# Mutations in an antibody Fv directed at 3-aminobutyryl-CoA ammonia lyase

The target was 3-aminobutyryl-CoA ammonia lyase from Acetoanaerobium sticklandii. The site comprised a glycine-rich loop, a hydrophobic segment and a neighboring patch of charged side chains.

Target sequence: MKSVLKIRMSAHDAHYGGGLVDGARMLQLFGDVATELLIMNDGDEGLFKAYDMVEFMAPVFAGDYIEVEGSITEQGNTSRKMIFEARKVIVPRTDINDSACDVLETPIVVCRASGTCVVPKDKQRK

Starting Fv: VH: QITLKESGPTLVKPTQTLTLTCTVSGFSVKNALINWIRQPPGKALEWLGVIIEGNRKYYNAAFMSRLTITKDNSKNQVVLTMNNMDPVDTATYYCARMLFEHGTLALDYWGQGTLVTVSS VL: DIQMTQSPSSLSASVGDRVTITCKASQDIKSHLAWYQQKPGKAPKLLIYDASIRFTGVPDRFSGSGYGTDFTFTISSLQPEDIATYFCQQGYDIRLTFGQGTKLEIK

Backbone model:
């Protein structure tokens, strides 16, 4: 079971002085993907309990298109273990002009994470 | 073994264009972030610019009108071009790889540097 | 531009001493600060990144701390080979800036 989200990084996502996006934005997007997985699996938004690992692997800038993927790897009575990956798939080409962009032939992994969500038994609808 | 090495002329006349090449080994420049930094004798380091994926570039505003950084993935090289050189541009020029971990930017591997003297 | 101000500009200490160098940013850079060692005629070497994380192979006597605008670099017990100039660098903005440097000498 997979959830995929693709989003363009806005200027509001960026830090001062370079368009650099805060790493916390990737964790926000992982949370959105996790919630979708819980809805599809259990019919409830559930709760994100904890991350086991978070690895920031490349910088993200305003204007980048980020593809975020998550999947459930283990399913317990109330626990759902998940893995997440965020990839840069489209980048601006401001060296060409203000509106030029390239689709990357090979997406660049910018963040990986793993964690556990929970859905209480009385809230599981599936 | 990760290495970077700067190559190019060591003497340039005022108004001429400087071209320096950074040749890297042990990793690919394709997805790496390669920076150029200079250090005038006895002075602080000055960041000049960085080239990243998709040929995206960021330059120090003080130099951006005369500075170009390009990348050649097939040769595993990054090239600095700086127009209209002046004696105040006399410095040791370094290329360096950018480390990105824990959401921070640092320069983990540096070339040995090349001294460029600008004089008549 | 984010300005980085180091102090002191130079200092002398004895082998075995604890050495402290400070770096102040002109704005909040959170933990995004790196420290470098540069020996005469050599390129800088990365020691610390993200304010407190030692780079691979860096001895335990080197440490860093700080958050926001005020940062500290410490050598817990000075060794003869630690004679160098030390620089801080903000890594909050892709357009990197460096401190002016601190020249460390042994008495």
């Amino acid at each position: 079971m997979k959830s995929v989200l693709k989003i363009r990084m806005s200027a509001h996502d960026a830090h001062y002085g370079g368009g650099l996006v805060d790493g916390a934005r990737m964790l926000q997007l992982f949370g959105d993907v996790a919630t979708e997985l819980l809805i599809m699996n259990d019919g409830d938004e559930g709760l994100f309990k904890a991350y086991d690992m978070v690895e920031f692997m490349a910088p993200v800038f305003a204007g980048d298109y980020i593809e975020v993927e998550g999947s459930i790897t283990e399913q317990g009575n109330t626990s759902r273990k998940m893995i997440f990956e965020a990839r840069k798939v489209i980048v601006p080409r401001t060296d060409i002009n203000d509106s030029a962009c390239d689709v990357l032939e090979t997406p660049i992994v910018v963040c990986r994470a793993s964690g556990t969500c929970v859905v209480p038994k009385d809230k599981q609808r599936k | 073994q990760i290495t970077l090495k700067e190559s190019g002329p060591t003497l340039v006349k005022p108004t001429q264009t400087l071209t320096l090449t950074c040749t890297v080994s042990g990793f690919s420049v394709k997805n790496a972030l390669i920076n150029w930094i200079r250090q005038p004798p006895g002075k602080a380091l000055e960041w000049l610019g960085v080239i990243i994926e998709g040929n995206r570039k960021y330059y120090n505003a003080a130099f951006m009108s005369r500075l170009t950084i390009t990348k050649d993935n097939s040769k595993n090289q990054v090239v600095l071009t700086m127009n209209n050189m002046d004696p105040v541009d006399t410095a040791t020029y370094y290329c360096a790889r950018m480390l990105f971990e824990h959401g921070t930017l640092a320069l983990d591997y540096w070339g040995q540097g090349t001294l460029v003297t600008v004089s008549s | 531009d984010i300005q980085m101000t180091q102090s002191p500009s130079s200092l002398s200490a004895s082998v075995g001493d604890r050495v402290t160098i400070t770096c102040k940013a002109s704005q909040d850079i959170k933990s995004h600060l790196a420290w470098y060692q540069q020996k005469p005629g050599k390129a800088p070497k990365l020691l610390i990144y993200d304010a407190s994380i030692r780079f691979t192979g860096v001895p335990d006597r080197f440490s860093g701390s700080g958050y926001g605008t005020d940062f500290t670099f410490t050598i817990s017990s000075l060794q003869p080979e630690d004679i160098a100039t030390y620089f801080c660098q903000q890594g909050y903005d892709i357009r990197l800036t460096f401190g002016q440097g601190t020249k460390l000498e042994i008495k």

All structures and outcomes were computational, derived from structure prediction rather than from an assay. Numbering is sequential along each chain and follows no antibody scheme. Binder residues are labeled heavy or light, and all others belong to the target.

In the starting model, CDR-L3 lay against the target loop from Tyr16 to Gly18, and CDR-H3 covered target Phe56 to Pro59. CDR-H2 met target Phe61 and the charged residues Asp64, Lys88, Arg93 and Asp95. Each variant was made from, and compared with, the best design at that point, called the parent.

## Light K30R

Light K30R gave a variant predicted to bind as tightly as the parent. Arginine formed the same salt bridge with target Asp22 as lysine had, consistent with an exchange between long, positively charged side chains. The mutation was not retained.

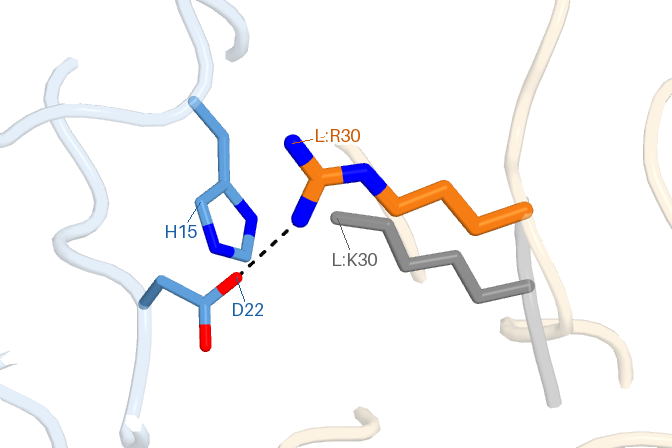
Light K30R near target His15 and Asp22, with the old side chain in gray, the new one in orange and target residues in blue. Dashes in these pictures mark polar contacts in a single prediction; the text goes by what most predictions agree on, which may be fewer bonds.

## Heavy N55G

With heavy N55G, predicted binding deteriorated relative to the parent. Heavy Asn55 in CDR-H2 had rested against target Arg93 and Asp95 and hydrogen-bonded to the latter. Glycine scarcely reached either, and the backbone hydrogen bond from heavy Gly54 to Arg93 also disappeared. Removing the amide probably loosened this turn, and the parent was kept.

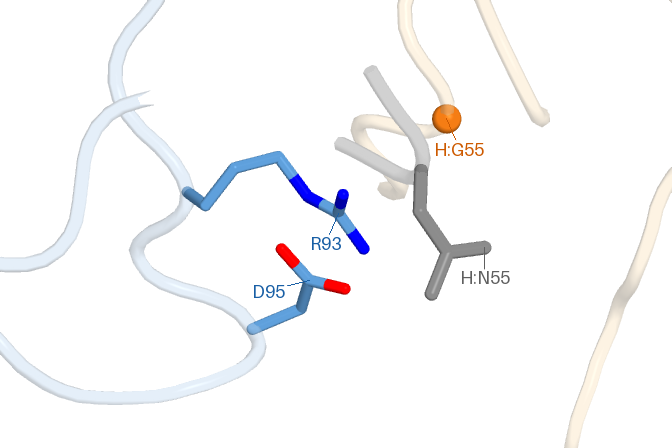
Heavy N55G beside target Arg93 and Asp95.

## Heavy G54Q and light K30S

The variant with heavy G54Q and light K30S was predicted to bind much like the parent. Heavy Gln54 traded the backbone hydrogen bond to target Arg93 for packing against Val91 and Leu104. Light Ser30 lost the Asp22 salt bridge and found no stable partner. Gains and losses may have balanced, and neither mutation was retained.

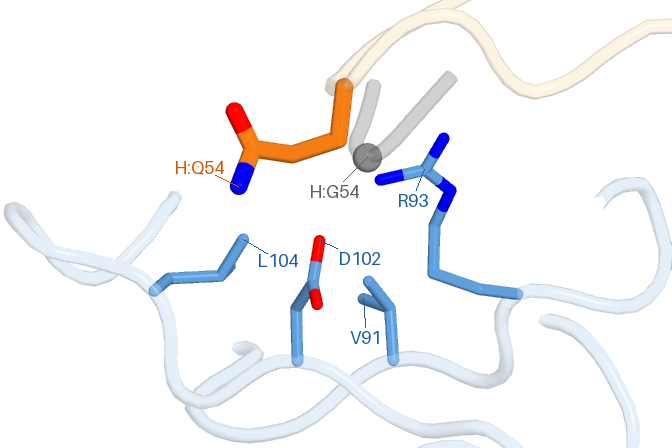
Heavy G54Q among target Val91, Arg93, Asp102 and Leu104.

## Heavy I52L and F100V

Bearing heavy I52L and F100V, the Fv was predicted to bind less strongly. Heavy Leu52 preserved the contact with target Phe61. In CDR-H3, heavy Phe100 had spanned target Phe56, Met57, Ala58 and Pro59, whereas valine reached only Met57 and Ala58. Reduced coverage of this hydrophobic segment was a plausible cause, although the mutations were not separated. Both were discarded.

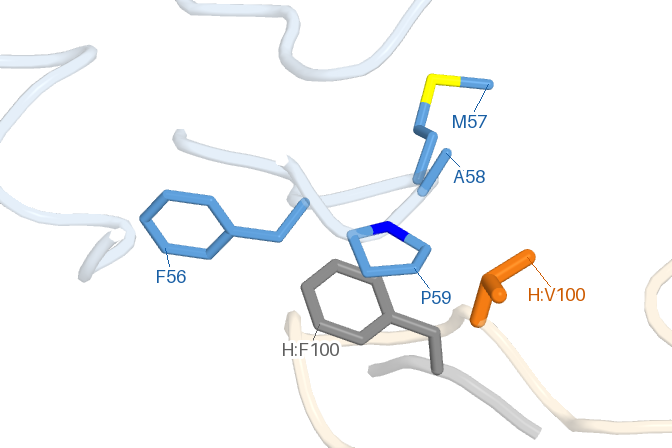
Heavy F100V against target Phe56 to Pro59.

## Heavy G54Y and F100L

Heavy G54Y and F100L together yielded a looser predicted binder than the parent. Heavy Tyr54 lay against target Arg93, Asp102 and Leu104 and hydrogen-bonded to Asp102, but lacked glycine's backbone bond to Arg93. Heavy Leu100 touched the same residues as phenylalanine. The contacts offered no clear explanation, though losing either the glycine or the aromatic ring could have mattered. The parent was kept.

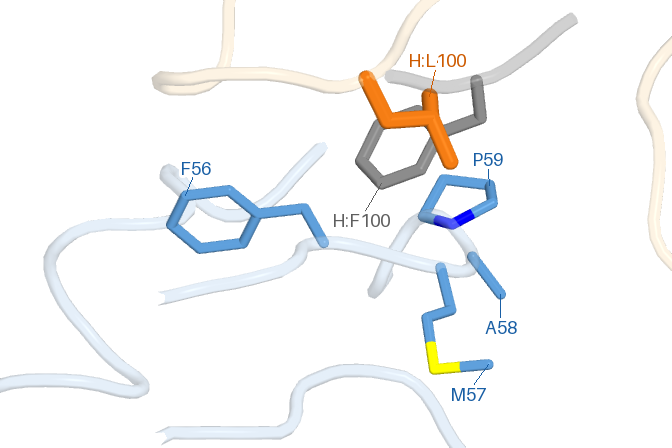
Heavy F100L against target Phe56 to Pro59.

## Heavy N55K and G103F

With heavy N55K and G103F, computed binding declined. Heavy Lys55 only grazed target Arg93 and Asp95 and lost the hydrogen bond to Asp95. Heavy Phe103 packed against target Gly23 and Phe56, where glycine had made little contact. The loss at heavy position 55 resembled that in N55G, but a cost from the bulkier CDR-H3 could not be excluded. Neither mutation was retained.

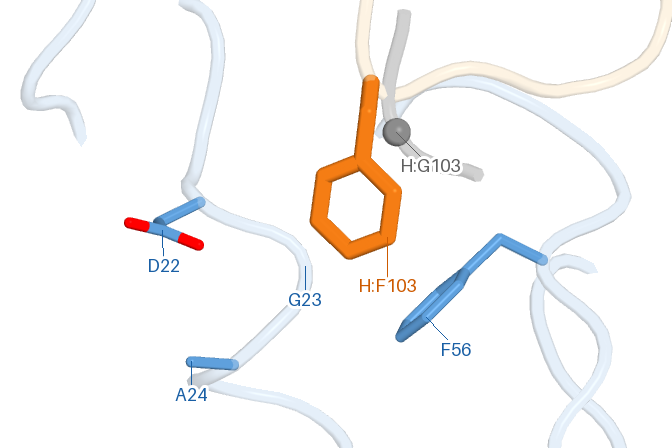
Heavy G103F near target Asp22, Gly23, Ala24 and Phe56.

## Light Y92L and D93L

For light Y92L with D93L, predicted binding was about that of the parent. In CDR-L3, light Leu92 contacted target His15 instead of Tyr16, and light Leu93 contacted Tyr16 instead of Gly17. Packing appeared to be redistributed along the loop without net benefit, and the parent stood.

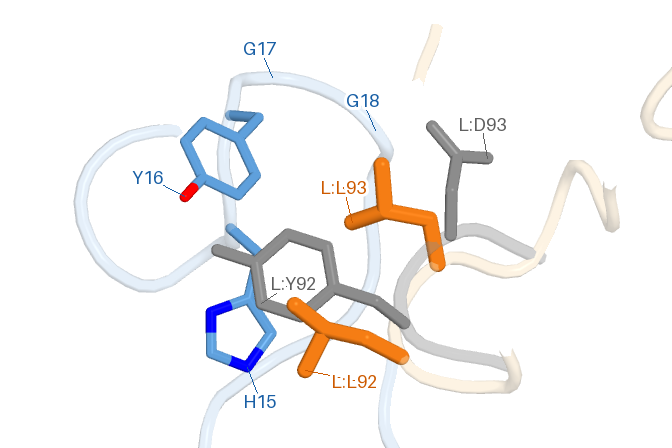
Light Y92L and D93L along target His15 to Gly18.

## Heavy F100Y and light K30E

Bearing heavy F100Y and light K30E, the Fv was predicted to bind slightly more strongly. Heavy Tyr100 kept an aromatic ring on target Phe56, Ala58 and Pro59, though not Met57. Light Glu30 gave up the Asp22 salt bridge, hydrogen-bonded to His15 and Tyr16, and packed against Tyr16. Light Ile94 also gained a backbone hydrogen bond with Gly17. Either mutation could have supplied the small gain, and both entered the new parent.

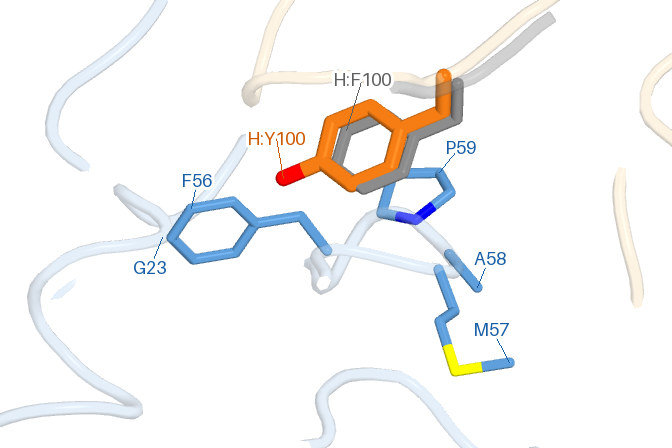
Heavy F100Y with target Gly23 and Phe56 to Pro59.

## Heavy R56F and Y100M

Heavy R56F and Y100M produced a far looser predicted binder. In the parent, heavy Arg56 had packed against target Phe61 and Pro92 and formed a salt bridge with Asp64, despite the nearby positive charge of Lys88. Phenylalanine could not supply that bridge, and methionine removed the ring from heavy position 100. The variant could not be placed reliably on the target, so these explanations rested on the parent's contacts alone. It was discarded.

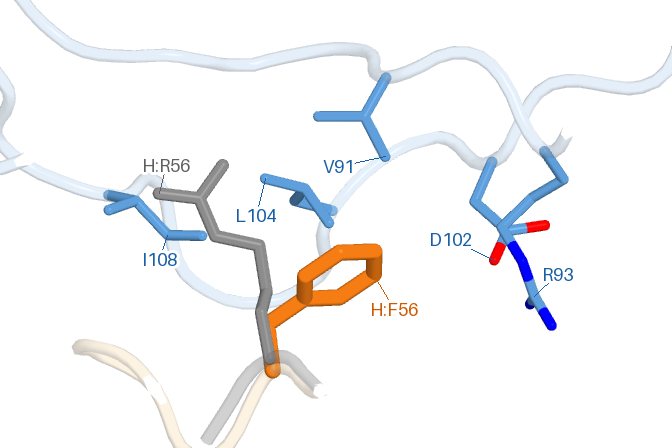
Heavy R56F near target Val91, Arg93, Leu104 and Ile108, with the parent superimposed on the new pose.

## Heavy N55V and light I94N

With heavy N55V and light I94N, modeled binding weakened. Heavy Val55 lost target Asp95 and made a backbone hydrogen bond to Arg93. Light Asn94 bonded to the Gly18 backbone but lacked isoleucine's packing against Phe61 and its backbone bond with Gly17. The Fv also shifted on the target. Each exchange plausibly mismatched the polarity of its surroundings, and neither was kept.

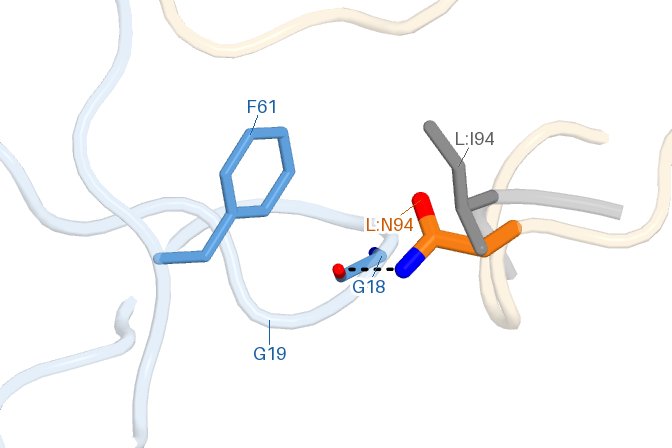
Light I94N near target Gly18, Gly19 and Phe61, with the parent superimposed on the new pose.

## Heavy Y100F and light D93N

The variant with heavy Y100F and light D93N was predicted to bind more loosely. Heavy Phe100 still covered target Phe56, Ala58 and Pro59, and light Asn93 still touched Gly17, so the direct contacts did not explain the decline. Elsewhere, light Glu30 lost its hold on Tyr16, and light Ile94 its backbone bond with Gly17. The parent was kept.

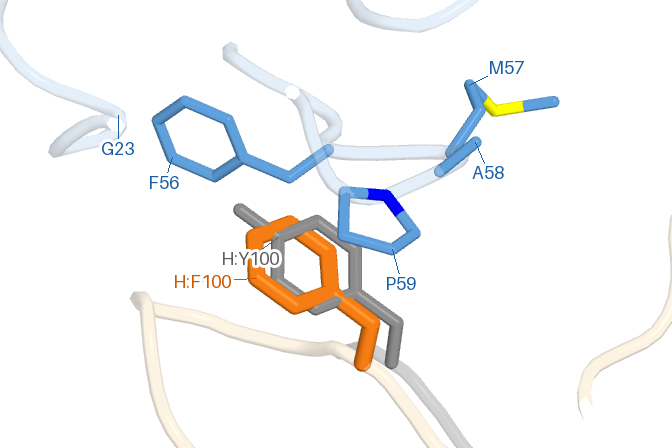
Heavy Y100F with target Gly23 and Phe56 to Pro59.

## Heavy Y58F

Bearing heavy Y58F, the Fv was expected to bind slightly more strongly. Heavy Tyr58 in CDR-H2 had contacted target Gly18 and Phe61 and hydrogen-bonded to the Gly18 backbone. Phenylalanine kept only the Phe61 contact. No new interaction accounted for the gain, but the hydroxyl's bond may not have repaid the cost of withdrawing it from water. This variant became the parent.

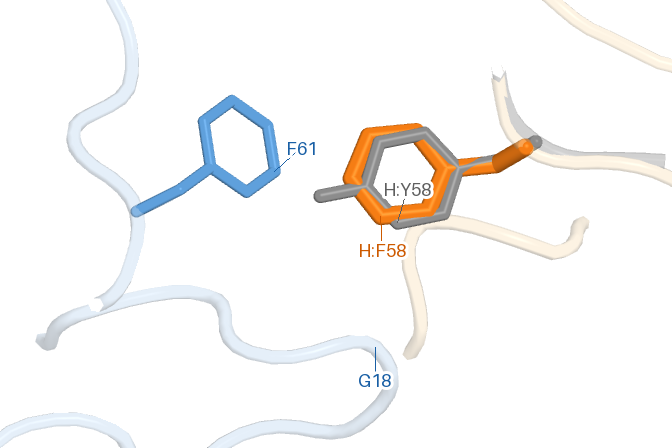
Heavy Y58F beside target Gly18 and Phe61.

## Heavy I52Y and N55H

Heavy I52Y and N55H gave a predicted binder about as tight as the parent. Heavy Tyr52 retained target Phe61, added packing against Pro59, and hydrogen-bonded to Lys88 and the Pro59 backbone. Heavy His55 bonded to Arg93 in place of Asp95, while heavy Gly54 lost its bond to Arg93. The new contacts may merely have replaced those lost, and the pair was not retained.

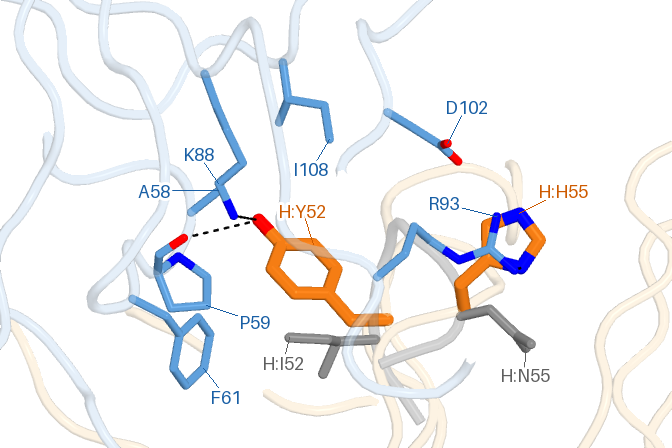
Heavy I52Y and N55H among target Pro59, Phe61, Lys88 and Arg93.

## Heavy E53D and light D93E

With heavy E53D and light D93E, predicted binding deteriorated sharply. Heavy Glu53 had formed a salt bridge with target Lys88 and packed against it and Ile108. The shorter aspartate kept only Ile108, and the neighboring bonds from heavy Gly54 to Arg93 and heavy Asn55 to Asp95 gave way to other contacts. Light Glu93 touched Gly18 instead of Gly17. Insufficient reach to Lys88 was a likely cause, although E53D was not tested alone. Both mutations were discarded.

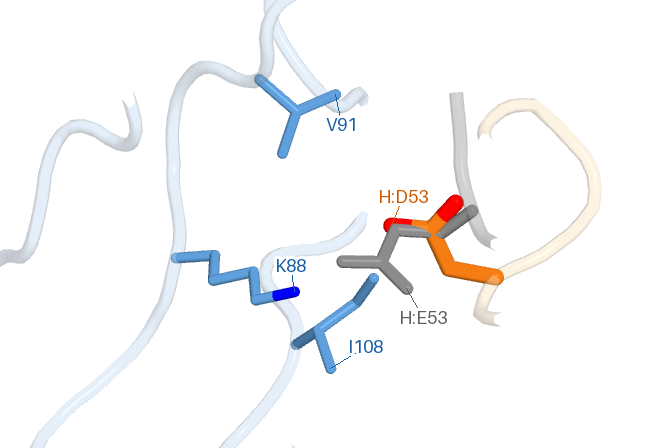
Heavy E53D near target Lys88, Val91 and Ile108.

## Heavy L33Y and light D93E

For heavy L33Y with light D93E, computed binding resembled that of the parent. Heavy Tyr33 in CDR-H1 kept leucine's contact with target Pro59 and added Phe61. Light Glu93 moved from Gly17 to Gly18 and bonded to its backbone, while heavy Arg56 lost its Asp64 salt bridge. The tolerance of light D93E here pointed toward heavy E53D as the main liability in the preceding variant. The parent was kept.

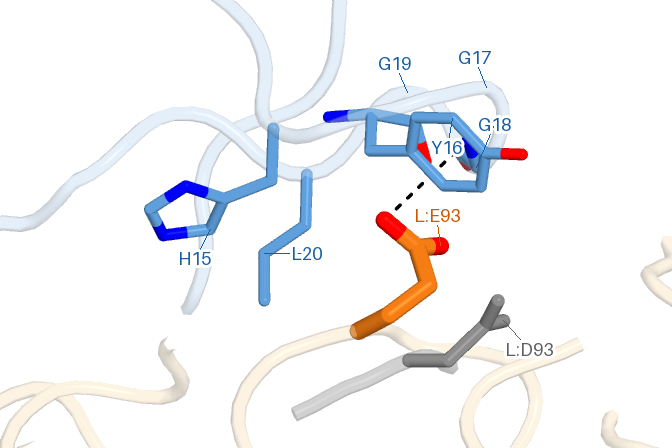
Light D93E along target His15 to Leu20.

## Light Y92L

Bearing light Y92L alone, the Fv was predicted to bind with essentially unchanged strength. Tyrosine had packed against target Tyr16 and shared a backbone hydrogen bond with Gly17. Leucine lost that bond but contacted both His15 and Tyr16, while light Glu30 and light His32 lost packing against Tyr16. The ring appeared dispensable, but the variant was not carried forward.

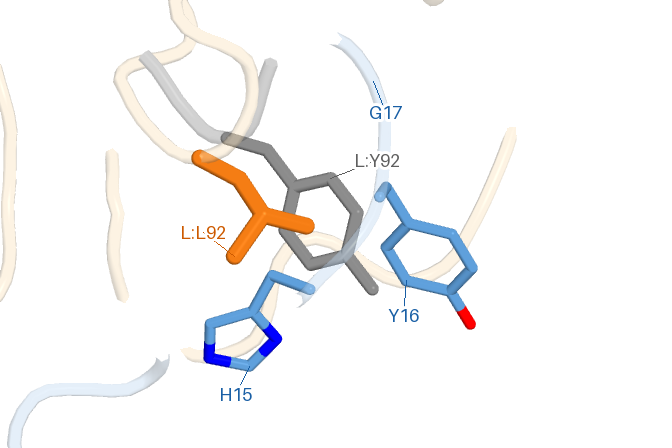
Light Y92L beside target His15, Tyr16 and Gly17.

## Heavy L33P and light H32M

Heavy L33P and light H32M yielded a looser predicted binder. Heavy Pro33 made no lasting contact where leucine had met target Pro59. Light Met32 in CDR-L1 stayed against Tyr16 but lacked histidine's hydrogen bond to it. Either loss, or proline's constraint on the backbone, could have been responsible. Neither mutation was retained.

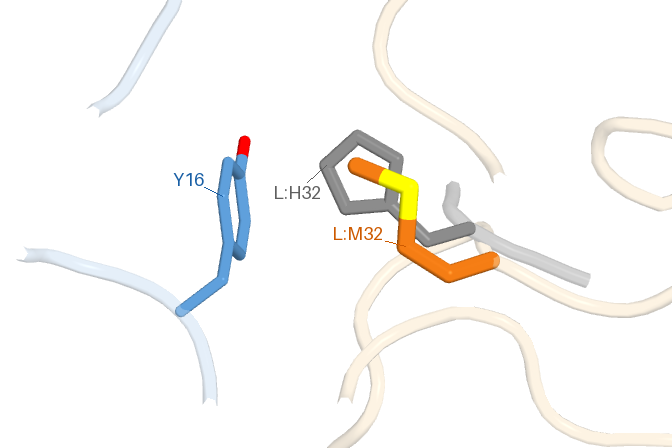
Light H32M beside target Tyr16.

## Light D93N

With light D93N alone, predicted binding held steady. Asparagine lay against target Gly17 as aspartate had, suggesting that the charge mattered little. The earlier decline with heavy Y100F and light D93N therefore more probably reflected loss of the tyrosine hydroxyl, although the two variants had different parents. The mutation was not kept.

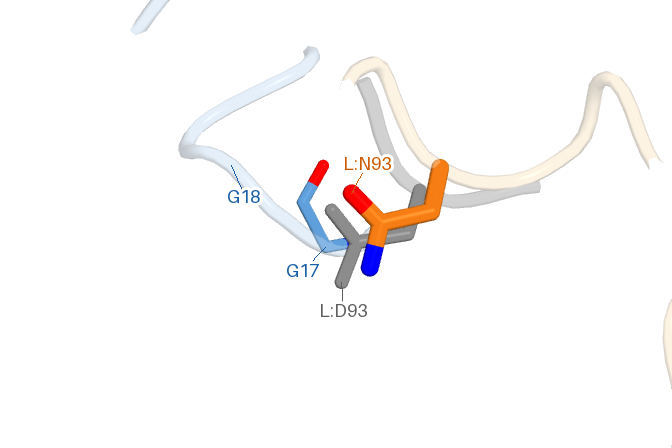
Light D93N beside target Gly17 and Gly18.

## Light Y92L and R95Y

The variant with light Y92L and R95Y was predicted to bind more tightly. Light Arg95 had only brushed target Gly17 and Gly18, whereas tyrosine packed against both. Light Leu92 remained on Tyr16, heavy Phe58 gained contact with Gly18, and heavy Leu105 moved from Leu20 to Pro59. Because light Y92L alone had been neutral in the same parent, the gain was attributable to R95Y, at least in this pairing. A flat ring probably suited the exposed backbone of the glycines. Both mutations were retained.

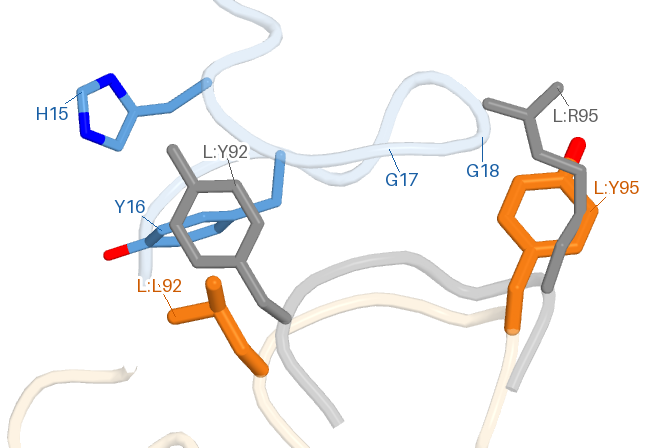
Light Y92L and R95Y along target His15 to Gly18.

## Final design and preferences of the site

The best design carried heavy Y58F and F100Y with light K30E, Y92L and R95Y, and its predicted binding was far better than that of the starting Fv.

Final Fv: VH: QITLKESGPTLVKPTQTLTLTCTVSGFSVKNALINWIRQPPGKALEWLGVIIEGNRKFYNAAFMSRLTITKDNSKNQVVLTMNNMDPVDTATYYCARMLYEHGTLALDYWGQGTLVTVSS VL: DIQMTQSPSSLSASVGDRVTITCKASQDIESHLAWYQQKPGKAPKLLIYDASIRFTGVPDRFSGSGYGTDFTFTISSLQPEDIATYFCQQGLDIYLTFGQGTKLEIK

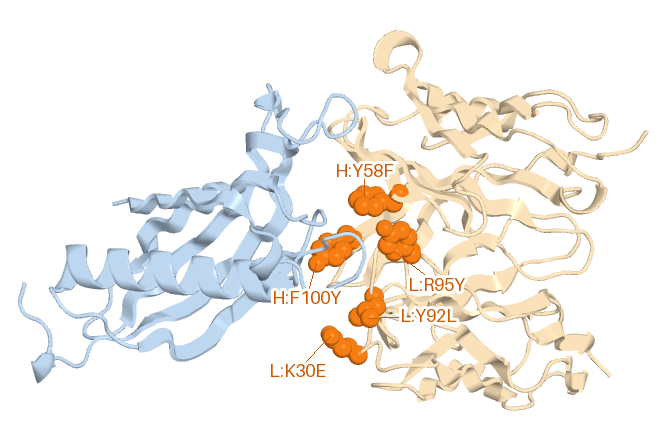
The final complex, with the target in pale blue, the Fv in pale orange and side chains that differ from the start as orange spheres.

Over the target's hydrophobic segment, the predictions favored an aromatic residue at heavy position 100, preferably tyrosine. Variants with valine, leucine or methionine there all fared worse, though each carried a second mutation. Nonpolar side chains at heavy positions 52 and 58 and light position 94 surrounded target Phe61, and heavy position 33 accepted leucine or tyrosine, both of which reached Pro59.

Along the glycine-rich loop, the predictions favored tyrosine over arginine at light position 95. Light Glu30 hydrogen-bonded to target Tyr16 in the final model, but its contribution was not isolated. Light positions 92 and 93 were comparatively tolerant.

At the charged patch, the predictions favored heavy Glu53, long enough to reach target Lys88, heavy Arg56 beside Phe61 and Asp64, and a hydrogen-bonding side chain such as asparagine at heavy position 55. They argued against glycine at that position and, on the evidence of paired mutations, against shortening heavy Glu53, replacing heavy Arg56 with phenylalanine, placing proline at heavy position 33 or making light position 94 polar.